The surface that the binder covers is a stretch of β-sheet, rich in aliphatic and aromatic side chains and bordered by helical and loop residues. It belongs to the stress-response A/B barrel domain of DABB1, from Arabidopsis thaliana. The binder is a helical miniprotein of 87 residues. All structures and changes in binding here are predicted, not measured.

Target sequence: VEHVVLFKLNDDDVDSGKINSMVNGINELVNLDQVLHLYCGSIHRLITTTASDFTHVLHSRYRSKEDLNAYAIHPDHVRVVKESESIREDIMAVDW

Starting binder: SKLRKLKNRIVDFFEDLAREGGSEAELSKKIIDFFDDARRKSKFKKFISAVAAIALTLLLEGGLSAEELYDNMKIVAEKLYNQFANS

Folding the sequences together gives this model.
């Protein structure tokens, strides 16, 4: 199961440290048993010419829908989501 | 609708990419050029940008072949169309 999330992250009023903390925290989730692949990063300049409002992307892969659901409710994932709430202006998620 | 026609045009583009094939660099350039043009000509800029971002992520980070990219983008484009059409 492929899972992609686009983020619009706002760093206008604060040091970019919160964005870096979120990105690093998300990338550490690759170590969860359910995750086959996970990458989070800024949308590259070539990518940003086609995705004007979103600033960051997460792509992850799971063996099954059950493993994706287990990832979604995992305490480490929930903590990262909560800690990054203040900088997250918009998200869009697709899984298939 | 205009959005559904756009979604169908995007799916057709990935079908053509799968037939042509090419290197990762060649596919990336074609994707960027197609979506730059589509975004310039359409009101549905957020939809186009989302589809483009997912396609480039799957190609560059996921390592998908052109055929795998087409198979995935059929599903992605339909799901995103439904999200934008229903919002």

At the start, binder helix 3 lies across the sheet at target V4, L6, Y39, V57 and H59. Helix 4 follows the target strand from M92 to W96, and helix 2 meets the target loop around T50. Each mutant is made from, and compared with, the best design so far, which we call the parent.

We begin with G62A. Binder G62, in helix 3, only grazes target H59 and R61. When G62A is introduced into the parent, predicted binding declines sharply. No reliable bound arrangement emerges, so contacts cannot tell us why. There may be no room for a methyl group, or the backbone may need a shape that glycine adopts most easily.

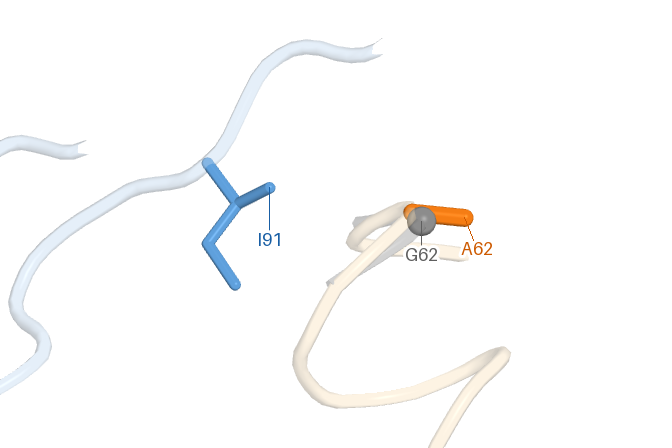
G62A with target I91; in the close-ups, the old side chain is gray, the new one orange and target residues blue. These views use one predicted model apiece and draw its polar contacts as dashes; a bond that most other predictions lack is treated as absent in the text.

Next is E61I, also in helix 3, where the glutamate rests against target Y39. For this mutant, the computed strength of binding shrinks greatly, and the binder's placement becomes uncertain. A branched, nonpolar side chain is perhaps a poor substitute for a flexible, charged one here.

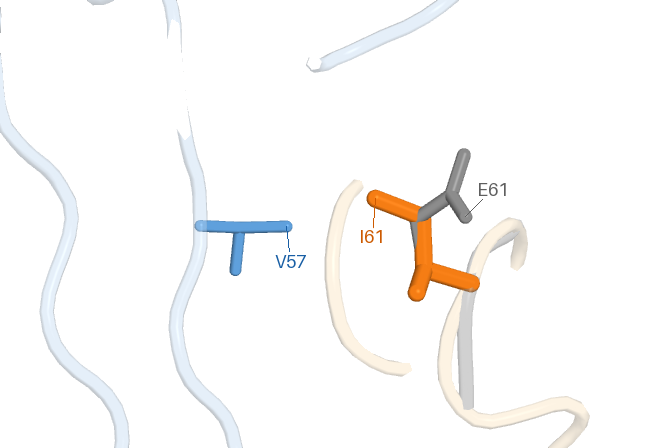
E61I, shown with target V57.

D71S+N72H+I75P alters helix 4. Binder D71 has no lasting contact with the target, while N72 and I75 lie against target W96, with N72 also hydrogen-bonding to it. The mutant is expected to bind far less avidly than the parent, and it has no dependable docked structure. Proline tends to break helices, which makes I75P a suspect, but the three effects cannot be separated.

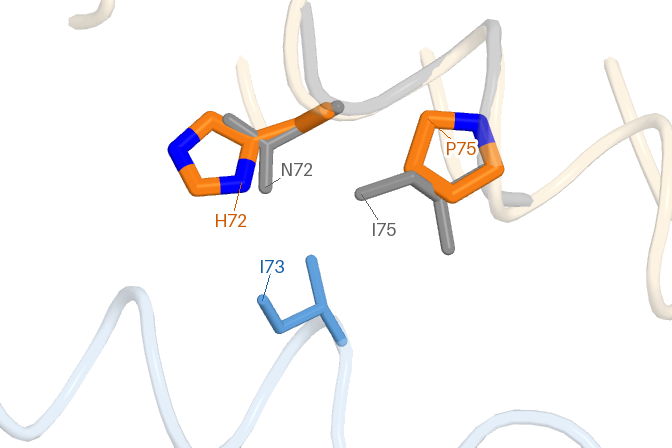
N72H and I75P, shown with target I73.

Consider I54F in helix 3, where the isoleucine sits on target V4. The change seems to hurt predicted binding. The complex is too uncertain to read contacts from, though an aromatic ring may simply be too bulky for this spot on the sheet.

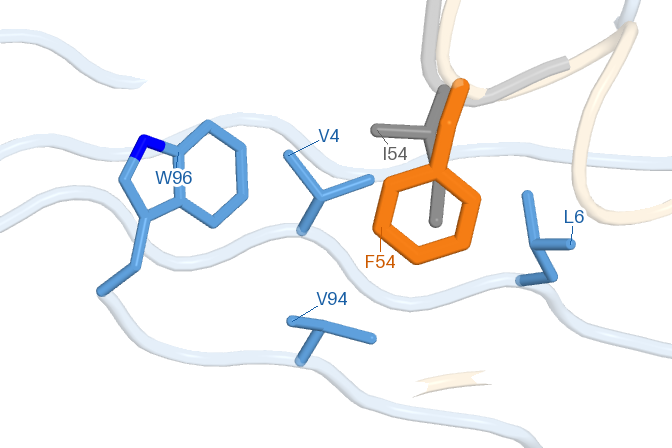
I54F among target V4, L6, V94 and W96.

T57L+N72F+K79M makes three polar positions hydrophobic. Binder T57, in helix 3, touches target V57 and H59, and binder N72 hydrogen-bonds to W96. Binder K79, in helix 4, leans on target V94 and bonds to the backbone of D95. This form is predicted to grip the target much less tightly, with no clear binding mode. Lost hydrogen bonds could contribute, as could added bulk.

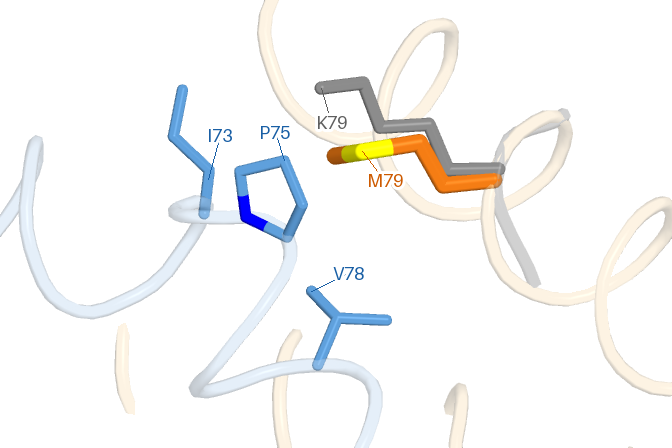
K79M, shown with target I73, P75 and V78.

I48V trims a helix 3 residue that makes no regular contact with the target. As a result, computed affinity decreases steeply, and the binder cannot be placed reliably. The interface offers no explanation; possibly I48 supports the binder's own fold.

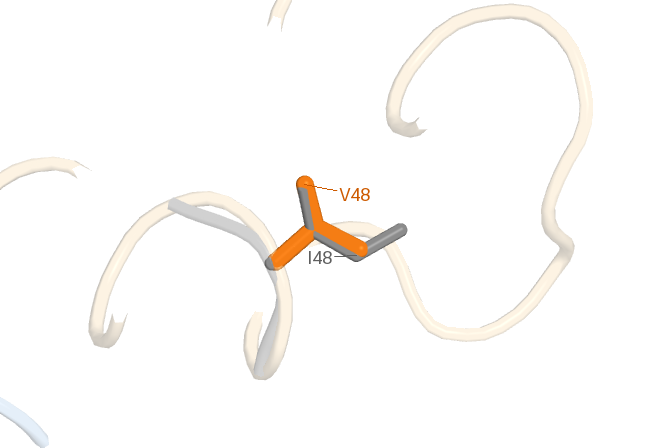
I48V, with no target residue near enough to draw.

I32L reshapes a helix 2 side chain that likewise has no consistent partner on the target. With this mutation in the parent, modelled binding declines sharply and the docking is unresolved. Again the contacts do not explain it, although leucine might fit differently between the binder's helices.

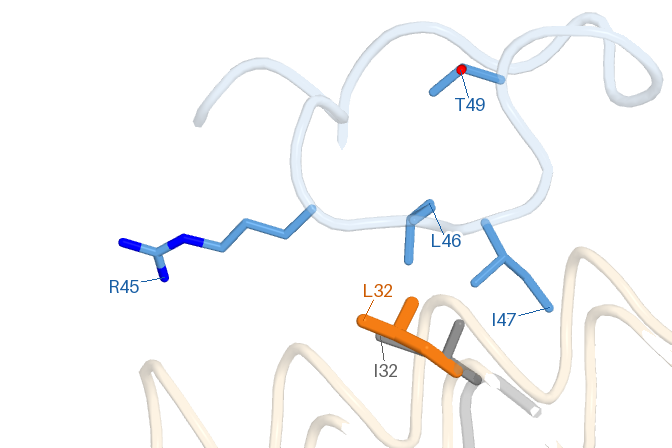
I32L with target R45, L46, I47 and T49.

Now take R39S+N72Y+I75W. Binder R39, in helix 2, reaches the target loop, touching T50 and hydrogen-bonding to S52 and the T49 backbone. Binder N72 and I75 both meet target W96. The expected strength of binding shrinks greatly, and no trustworthy complex results. Serine may fall short of the loop, or the new rings may crowd W96.

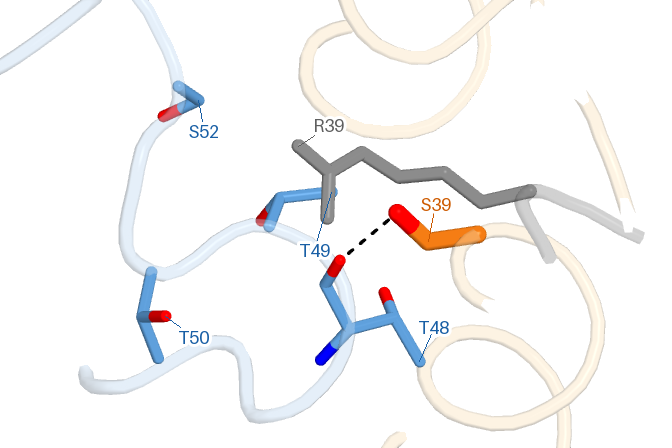
R39S with target T48, T49, T50 and S52.

T57M replaces only the threonine that touches target V57 and H59. This mutant is predicted to bind more avidly than the parent, and it becomes the new parent. Methionine keeps the same partners, and its longer, flexible chain probably fits against them better. Elsewhere, binder K46 gains contact with target F54 and a salt bridge to D90. Binder R39 and N72 stop packing against target T50 and W96 respectively, and binder K79 loses its bond to target D95.

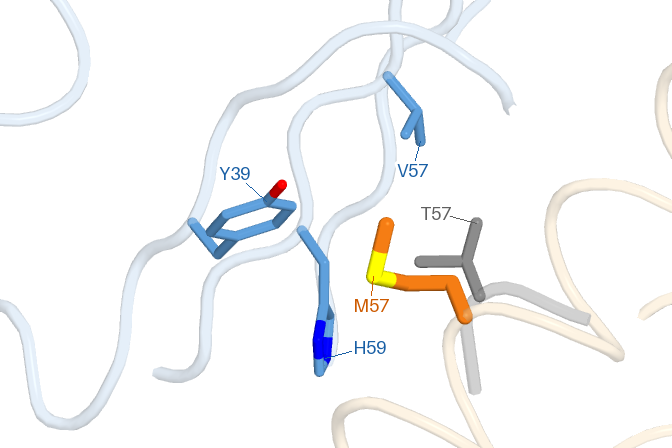
T57M with target Y39, V57 and H59.

I54T+E61P+N72S changes the binder residues that touch target V4, rest on Y39 and hydrogen-bond to W96, in that order. The combination seems to hurt predicted binding badly, leaving no well-defined complex. A polar threonine facing V4 and a proline in helix 3 are both plausible causes, but this mutant isolates neither.

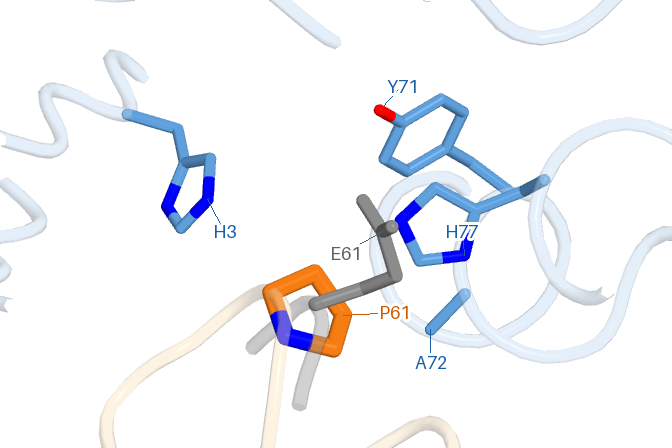
E61P, shown with target H3, Y71, A72 and H77.

M57Y puts an aromatic ring where methionine lies against target V57 and H59. The M57Y form is predicted to grip the target far more tightly, and it takes over as parent. Tyrosine retains those contacts, adds target Y39 and hydrogen-bonds to H59. A ring bearing a hydroxyl presumably suits a patch that is both aromatic and polar. At the target loop, binder F35 now touches T50 and binder D36 bonds to T49 and the T50 backbone, while binder R39 gives up a hydrogen bond to T50.

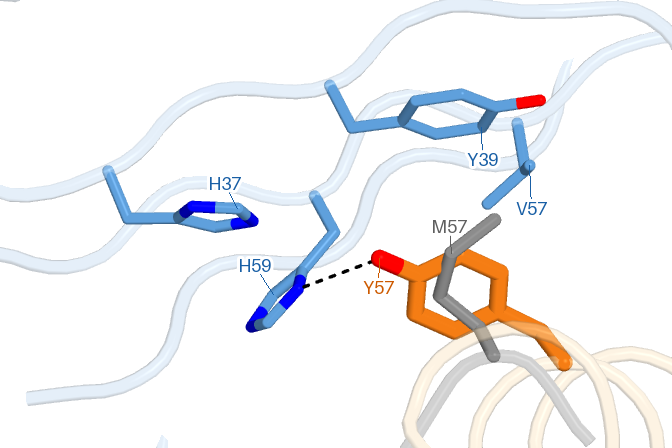
M57Y with target H37, Y39, V57 and H59.

D36E+I48V+Y57V lengthens the helix 2 aspartate bonded to target T49 and T50, trims the noncontacting I48, and removes the ring from target Y39, V57 and H59. As a result, predicted affinity decreases greatly. Binder E36 touches the loop without the hydrogen bonds, V48 still has no regular target contact, and binder V57 reaches only target V57 and H59. Be careful about blaming the lost ring: I48V alone is very costly in the starting binder and may be so here.

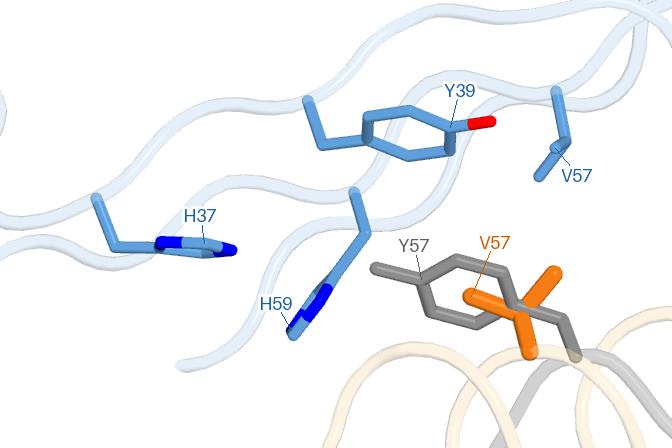
Y57V with target H37, Y39, V57 and H59.

Now look at E61P alone. In the current parent, E61 lies against target Y39 and forms a salt bridge with R45. When proline is introduced, computed binding declines sharply. P61 keeps neither interaction, binder Y57 loses touch with target V57, and binder D36 loses its bonds to the loop. The missing charge and a distorted helix 3 could both contribute.

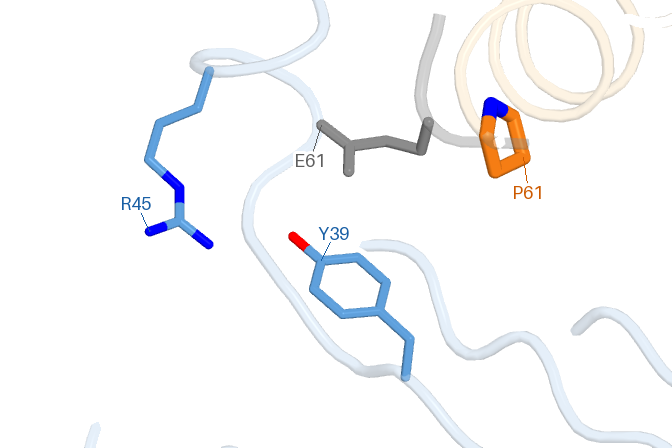
E61P with target Y39 and R45.

Y57V+L60K+N72S replaces the tyrosine on target Y39, V57 and H59, a helix 3 leucine on target L46, and the asparagine bonded to W96. For this mutant, the predicted strength of binding grows, and all three mutations are kept. Binder V57 touches target Y39, L46, V57 and H59, binder K60 stays against L46, and binder S72 both bonds to and packs against W96. Binder A53 gains target I43 and L58 gains H59, while several contacts with T50 disappear. Helix 3 may be settling differently on the sheet, but no single mutation can take the credit. Notice that Y57V appears in mutants with opposite outcomes, so its companions evidently matter.

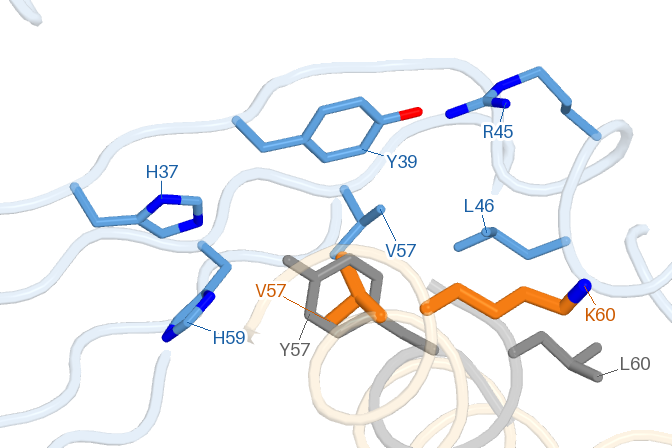
Y57V and L60K with target H37, Y39, R45, L46, V57 and H59.

The best design overall is therefore the starting binder with T57V+L60K+N72S, position 57 having passed through methionine and tyrosine. It is predicted to bind far better than the start, and its interface is modelled with confidence.

Final binder: SKLRKLKNRIVDFFEDLAREGGSEAELSKKIIDFFDDARRKSKFKKFISAVAAIALVLLKEGGLSAEELYDSMKIVAEKLYNQFANS

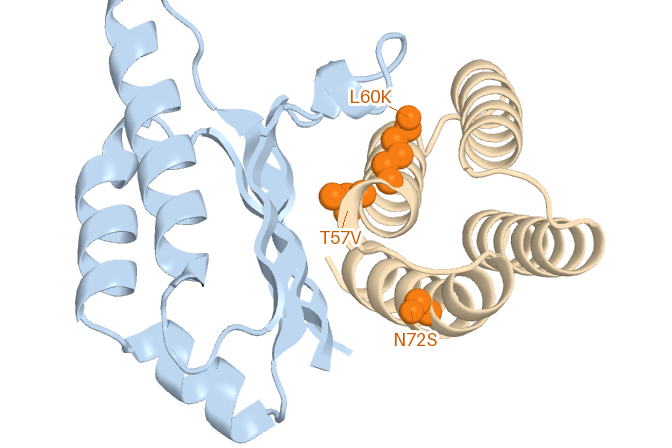
The whole final complex, with the target pale blue, the binder pale orange and the side chains changed by T57V+L60K+N72S as orange spheres.

What does this target want from a binder? The predictions favor a largely hydrophobic helix 3 face, with I54 on target V4 and L6, L56 on L46 and I47, and L58 on H59 and W96. Binder position 57 needs a side chain that packs well against target V57 and H59 and preferably reaches Y39. As single mutations, methionine improves on threonine and tyrosine greatly improves on methionine, while valine serves in the company of K60 and S72.

Along helix 4, the favored design surrounds target W96 with a small hydrogen-bonding residue at 72 and the aliphatic I75 and V76, and covers target M92 with L80 and F84. Salt bridges join binder E61 to target R45, binder K46 to target D90, and binder R39 to target D53, though only E61 among these is probed alone.

The predictions also favor keeping glycine at binder position 62, glutamate at 61, and isoleucine at 32 and 48, where even conservative mutations are costly in the starting binder. They argue against phenylalanine at 54 and proline in the contacting helices and, less certainly because the mutations come in groups, against large rings at 72 and 75.